Q: The target is a P-II family nitrogen regulator from Actinomycetota.

Target sequence: MMKIEAVVVRDRVETVMEAVEAATGHVGVTVIEAVGHGREKGITHEYRGRVFESRFLPKALMTFVVRDELADAVIEAIADAARTGHENGDGICWMTPVSGVTHNRTGAPLEEKEPA

Starting antibody Fv: VH: QVQLTESGPGLVAPSQSLSITCTVSGFPHTHLPSHWVRQPPGKGLEWLVVIWSNGRTGYNSALKSRLSISKDNSKSQVFLKMNSLQTDDTAMYYCARGQSMEYWGQGTTLTVSS VL: DIELTQSPATLSVTPGDSVSLSCRASQSVKSLLHWYQQKSHESPRLLIKYADALESGIPSRFSGSGSGTDFTLSINSVETEDFGMYFCQQNYQEPLTFGGGTKLEIK

A: None of these binders has been made or tested, so all structures and binding effects are predictions.

Q: With each chain numbered sequentially, the first step is light-chain Y50R/D52E. What happens?

A: Light-chain Tyr50 lies against target Thr15, Ala19, Asp80 and Ala81 and hydrogen-bonds to Asp80, while light-chain Asp52 forms a salt bridge with target Arg12. The variant is predicted to bind far worse, so the starting design remains the parent. No reliable pose emerges, and the two replacements cannot be judged separately here.

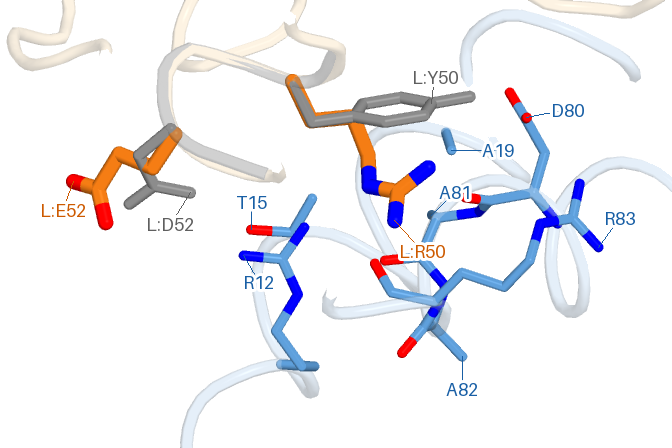
Light-chain Y50R/D52E laid onto the parent's pose, with old side chains gray, new ones orange and target residues, including Arg12 and Asp80, blue. Dashes in these pictures mark polar contacts in a single prediction; some don't hold up in repeat predictions, and the text doesn't count them.

Q: What about light-chain L54I?

A: Light-chain Leu54 only grazes target Thr84 and Gly85. Predicted affinity is essentially unchanged, and the parent stays. Isoleucine just reaches target Gly85, so this position is probably too peripheral for a similar side chain to matter.

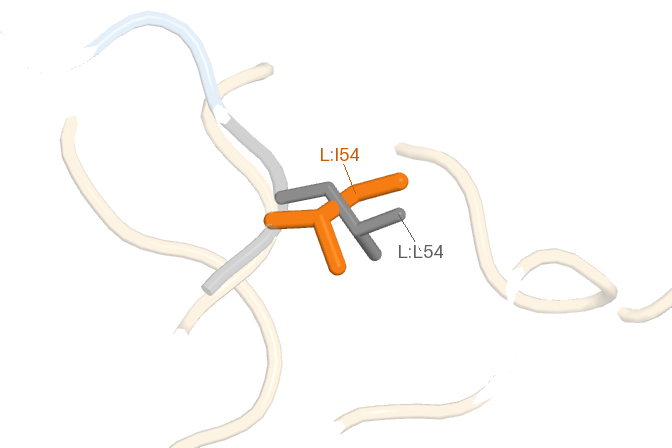
Close-up of light-chain L54I.

Q: How does light-chain Y50N fare?

A: This replaces the tyrosine that covers target Thr15, Ala19 and Ala81 and bonds to Asp80. The predicted effect is strongly negative, and tyrosine is kept. The complex cannot be modelled with confidence, but asparagine is probably too short and polar to cover that patch as a ring does.

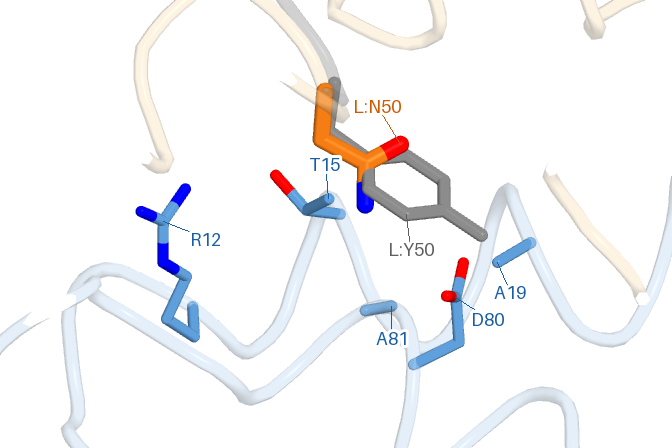
Light-chain Y50N with target Thr15, Ala19, Asp80 and Ala81.

Q: What does heavy-chain Q99L/E102S do?

A: Both sit in CDR-H3. Heavy-chain Gln99 hydrogen-bonds to the backbone of target Ala19 and rests on Ala77. Heavy-chain Glu102 pairs with target Arg83 but also lies near the negative Asp80. Predicted affinity is higher, and this becomes the parent.

The leucine rests on target Glu76 and Ala77, and the serine only brushes Asp80. Heavy-chain Ser100 gains a backbone hydrogen bond to target Asp80, and light-chain Leu32 now meets target Ala19. Nonpolar packing and relief of charge repulsion may both contribute.

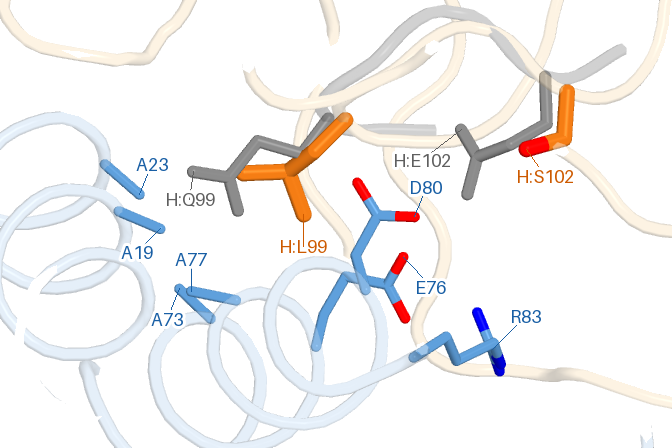
Heavy-chain Q99L/E102S with target Ala19, Glu76, Ala77, Asp80 and Arg83.

Q: And light-chain K30R/K49Y?

A: Light-chain Lys30 touches target Glu18 and pairs with Glu21. Light-chain Lys49, in the framework, forms a salt bridge and a hydrogen bond with target Asp80, though it lies against the positive Arg83. This variant is predicted to bind much worse and is dropped.

Arginine preserves the contacts at position 30. The tyrosine rests on target Arg83 and bonds to the backbone there and at Thr84, but no longer holds Asp80. Light-chain Glu55 gains a salt bridge to target Arg83, while light-chain Leu32 loses target Ala19. The missing charge pair is a plausible cause, although this step isolates neither replacement.

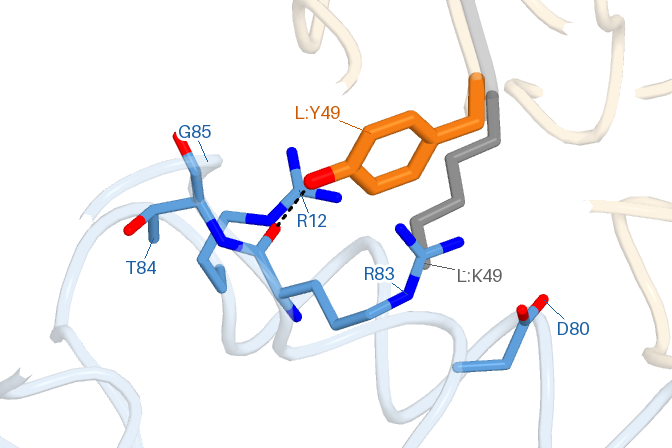
Light-chain K49Y with target Asp80, Arg83 and Thr84.

Q: What follows from light-chain S31K/A53L?

A: Light-chain Ser31 hydrogen-bonds to target Glu18 through both backbone and side chain, and light-chain Ala53 scarcely reaches target Arg12 and Arg83. Predicted affinity is lower, so the parent stands.

Leucine settles against target Arg12 and Thr84, but the lysine loses serine's bonds and brings a positive charge near that arginine. Light-chain Leu32 also loses target Ala19. These costs may outweigh the added packing and a new salt bridge from light-chain Lys30 to target Glu18.

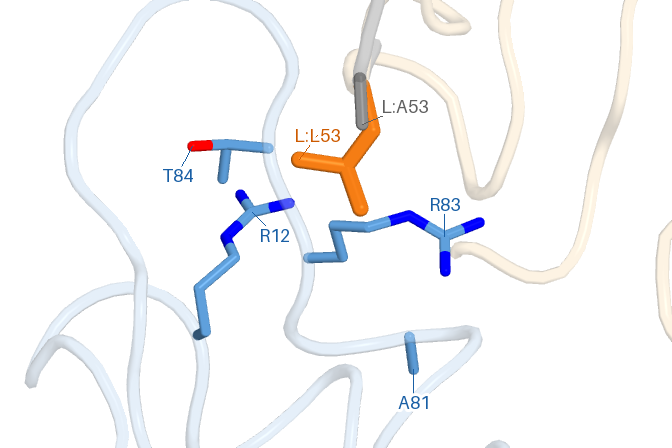
Light-chain A53L with target Arg12, Arg83 and Thr84.

Q: How about heavy-chain N54E?

A: Heavy-chain Asn54, in CDR-H2, hydrogen-bonds to the backbone of target Glu69. The predicted effect is positive, and the replacement is carried forward. Glutamate gives up that bond and only skims target Glu69, Leu70 and Ala73, so the contacts do not explain the gain.

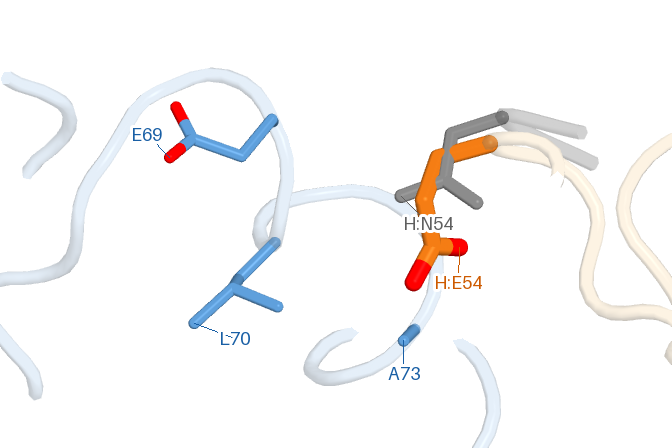
Heavy-chain N54E with target Glu69, Leu70 and Ala73.

Q: What happens with heavy-chain W52D, in the same loop?

A: Heavy-chain Trp52 lies across target Ala23 and Ala73. Predicted affinity is far lower, and tryptophan stays. Aspartate makes no lasting contact, and heavy-chain Arg56 loses its bond to the backbone of target Ala23. Heavy-chain Glu54 and light-chain Lys49 gain packing on target Glu69 and Asp80, respectively, but that apparently cannot replace a broad ring covering the alanines.

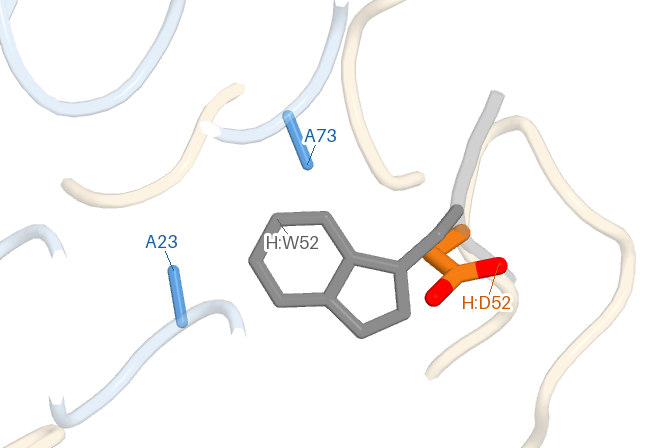
Heavy-chain W52D with target Ala23 and Ala73.

Q: What does light-chain K49Y do alone?

A: Light-chain Lys49 pairs with target Asp80 and bonds to its backbone, close to Arg83. The variant is predicted to bind worse and is set aside.

Tyrosine rests on target Arg83 and bonds to the backbone there and at Gly85. Light-chain Lys30 and Glu55 gain salt bridges to target Glu21 and Arg83, and heavy-chain Ser53 bonds to target Glu76. However, heavy-chain Leu32 and Trp52 lose target Glu76 and Ala73, respectively. Both tyrosine variants suggest that lysine's hold on the aspartate is worth more than the substitute contacts.

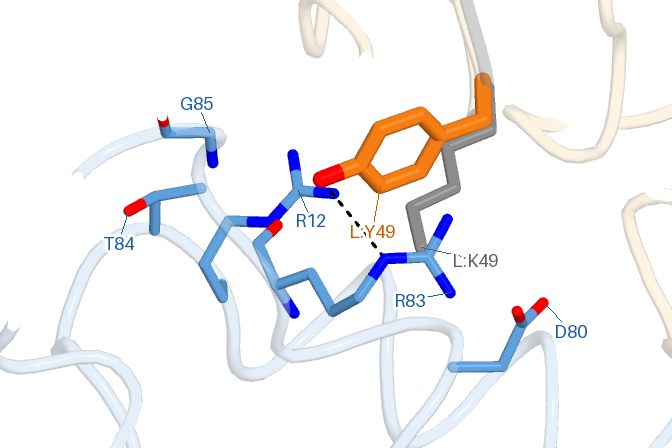
Light-chain K49Y with target Asp80, Arg83 and Gly85.

Q: And light-chain Y50F?

A: The ring of light-chain Tyr50 covers target Thr15, Ala19, Asp80 and Ala81, and its hydroxyl bonds to Asp80. The predicted effect is negative, leaving the parent in place. Phenylalanine keeps the packing, and heavy-chain Glu54 gains contact with target Glu69, but the hydrogen bond is gone. The hydroxyl therefore seems to matter in its own right.

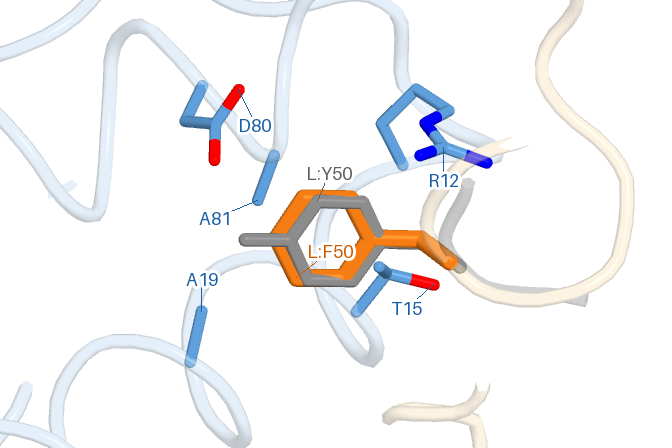
Light-chain Y50F with target Thr15, Ala19, Asp80 and Ala81.

Q: How does heavy-chain S100T compare with the parent?

A: Heavy-chain Ser100 bonds to target Asp80 through its backbone and hydroxyl. With threonine, predicted affinity is lower, so serine is retained. The bonds persist, leaving no explanation in the contacts, although the extra methyl group might fit awkwardly.

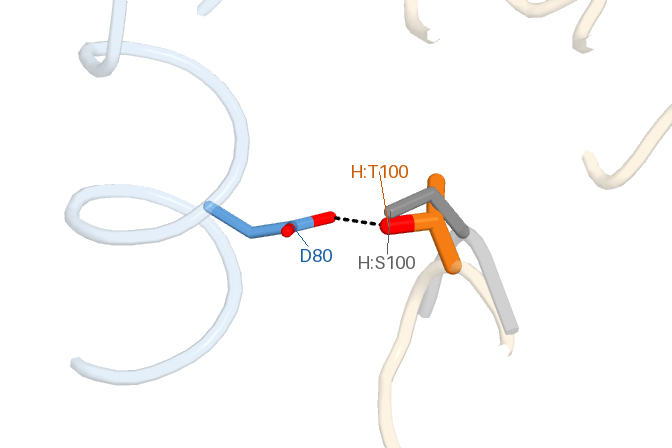
Heavy-chain S100T with target Asp80.

Q: What about heavy-chain L32F/light-chain L32R?

A: Heavy-chain Leu32 leans on target Glu76, and light-chain Leu32 on target Glu18 and Ala19. The pair is predicted to bind far worse and is not kept. There is no dependable pose from which to read contacts. Either larger side chain might crowd the target's helices.

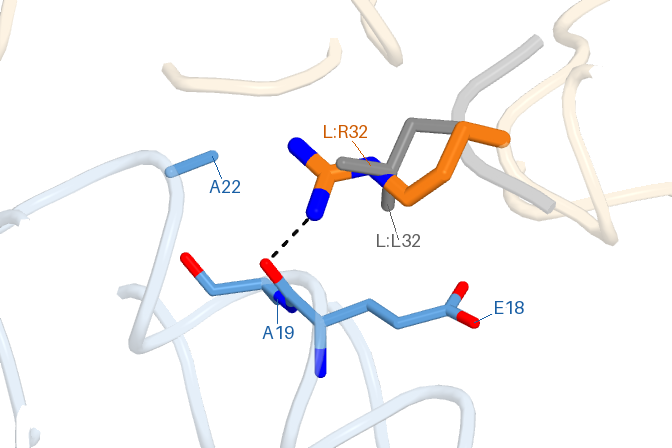
Light-chain L32R with target Glu18, Ala19 and Ala22.

Q: What comes of heavy-chain L99E/light-chain S31V?

A: Heavy-chain Leu99 sits against target Glu76 and Ala77, while light-chain Ser31 hydrogen-bonds to target Thr15 and Glu18. The predicted effect is sharply negative, and the parent is unchanged. The variant's placement is uncertain. Glutamate may be repelled by target Glu76 and Asp80, and valine has no hydroxyl for hydrogen bonding, so either could be responsible.

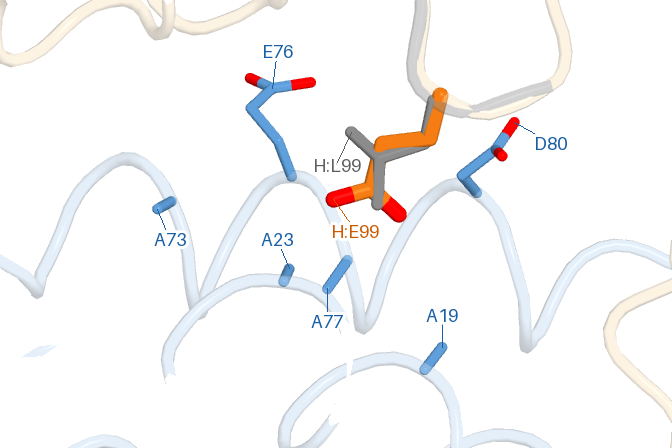
Heavy-chain L99E laid onto the parent's pose, with target Glu76, Ala77 and Asp80.

Q: How does heavy-chain P33S/light-chain Y92R fare?

A: Heavy-chain Pro33, in CDR-H1, has no stable contact, and light-chain Tyr92, in CDR-L3, just grazes target Ala22. This design is predicted to bind better and becomes the parent.

The serine bonds to target Glu76 through both backbone and side chain, while the arginine only brushes target Glu21 and Ala22. Heavy-chain Leu99 adds a backbone bond to target Glu76, heavy-chain Ser53 takes over from His31 in bonding to target Asp72, and light-chain Lys30 pairs with target Glu21. Serine offers a backbone NH and a hydroxyl that proline lacks, which may explain the gain, but neither replacement is assessed alone.

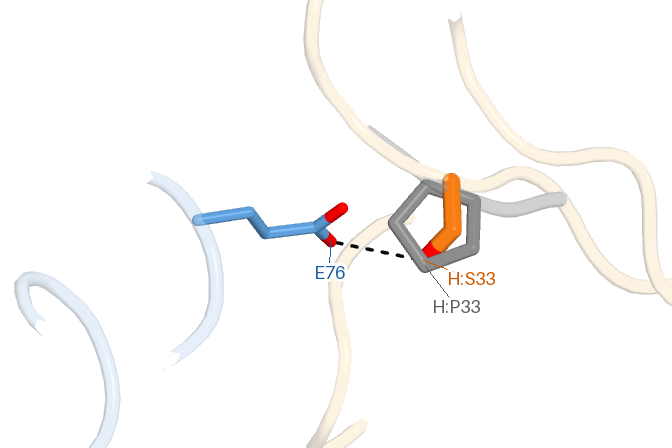
Heavy-chain P33S with target Glu76.

Q: What does light-chain S31R/Y50A do?

A: Light-chain Ser31 bonds to target Glu18, and light-chain Tyr50 spans target Thr15, Ala19 and Ala81 while bonding to Asp80. Predicted affinity is lower, so neither replacement is adopted. Arginine keeps the backbone bond to target Glu18 and lies against it, but loses the side-chain bond. Alanine hardly reaches target Thr15. Losing the ring and the hydroxyls probably accounts for the decline.

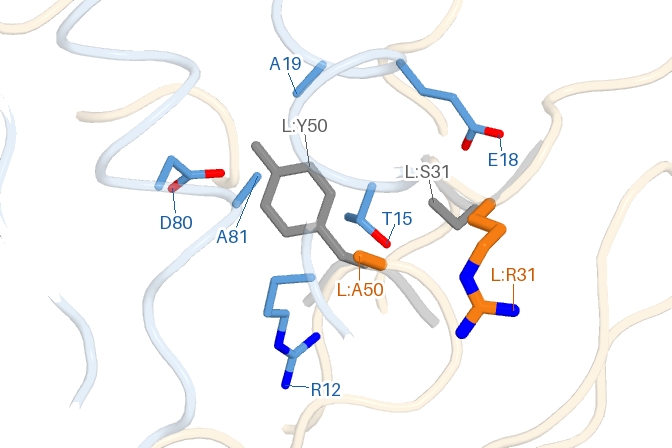
Light-chain S31R/Y50A with target Thr15, Glu18, Ala19 and Asp80.

Q: And heavy-chain S53V/light-chain Y50R?

A: Heavy-chain Ser53 bonds to target Asp72, and light-chain Tyr50 still covers its patch and bonds to target Asp80. The variant is predicted to bind much worse, and the parent stays. No trustworthy pose is available. Valine cannot make serine's side-chain bond, and arginine may suit the tyrosine's site poorly, though both steps containing it include another replacement.

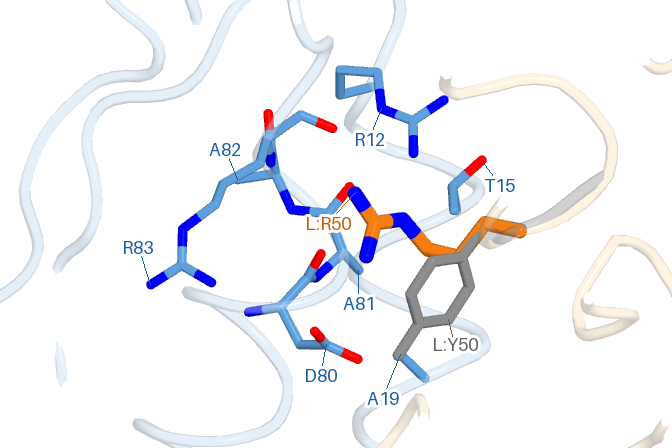
Light-chain Y50R laid onto the parent's pose, with target Arg12, Asp80 and Arg83.

Q: Which design is best overall?

A: The one carrying heavy-chain P33S/N54E/Q99L/E102S and light-chain Y92R, whose predicted affinity is far higher than the starting design's. Its interface is modelled with confidence.

Final sequence: VH: QVQLTESGPGLVAPSQSLSITCTVSGFPHTHLSSHWVRQPPGKGLEWLVVIWSEGRTGYNSALKSRLSISKDNSKSQVFLKMNSLQTDDTAMYYCARGLSMSYWGQGTTLTVSS VL: DIELTQSPATLSVTPGDSVSLSCRASQSVKSLLHWYQQKSHESPRLLIKYADALESGIPSRFSGSGSGTDFTLSINSVETEDFGMYFCQQNRQEPLTFGGGTKLEIK

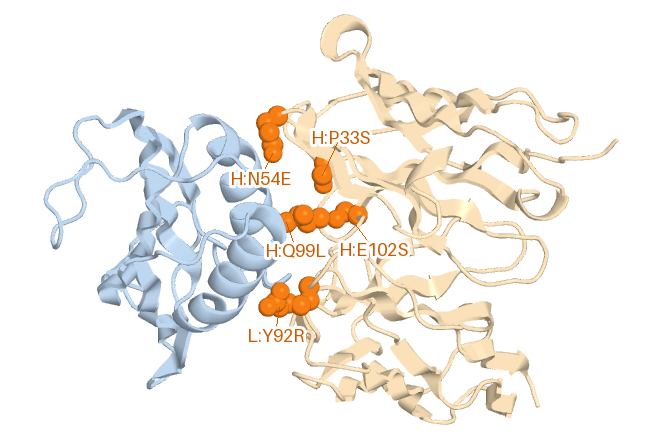
The whole final complex, with the target pale blue, the binder pale orange and side chains that differ from the start as orange spheres.

Q: What does this target want from a binder?

A: The predictions favor hydrogen-bond donors for the acidic residues on its helices and nonpolar cover for the neighboring alanines. Target Asp80 is central, held by light-chain Lys49, light-chain Tyr50 and heavy-chain Ser100. Serines at heavy-chain 33 and 53 and light-chain 31 meet target Glu76, Asp72 and Glu18, respectively, although their support comes from paired replacements. Heavy-chain Trp52 and Leu99 and light-chain Leu32 and Tyr50 supply the cover, while light-chain Lys30 and Asp52 pair with target Glu21 and Arg12. Heavy-chain Glu54 is also favored, for unclear reasons.

The predictions argue against removing those aromatic rings or disturbing the partners of target Asp80, even by a single hydroxyl or methyl group. More tentatively, they disfavor charged residues in place of those leucines, acidic side chains beside target Asp80, and basic ones beside target Arg12.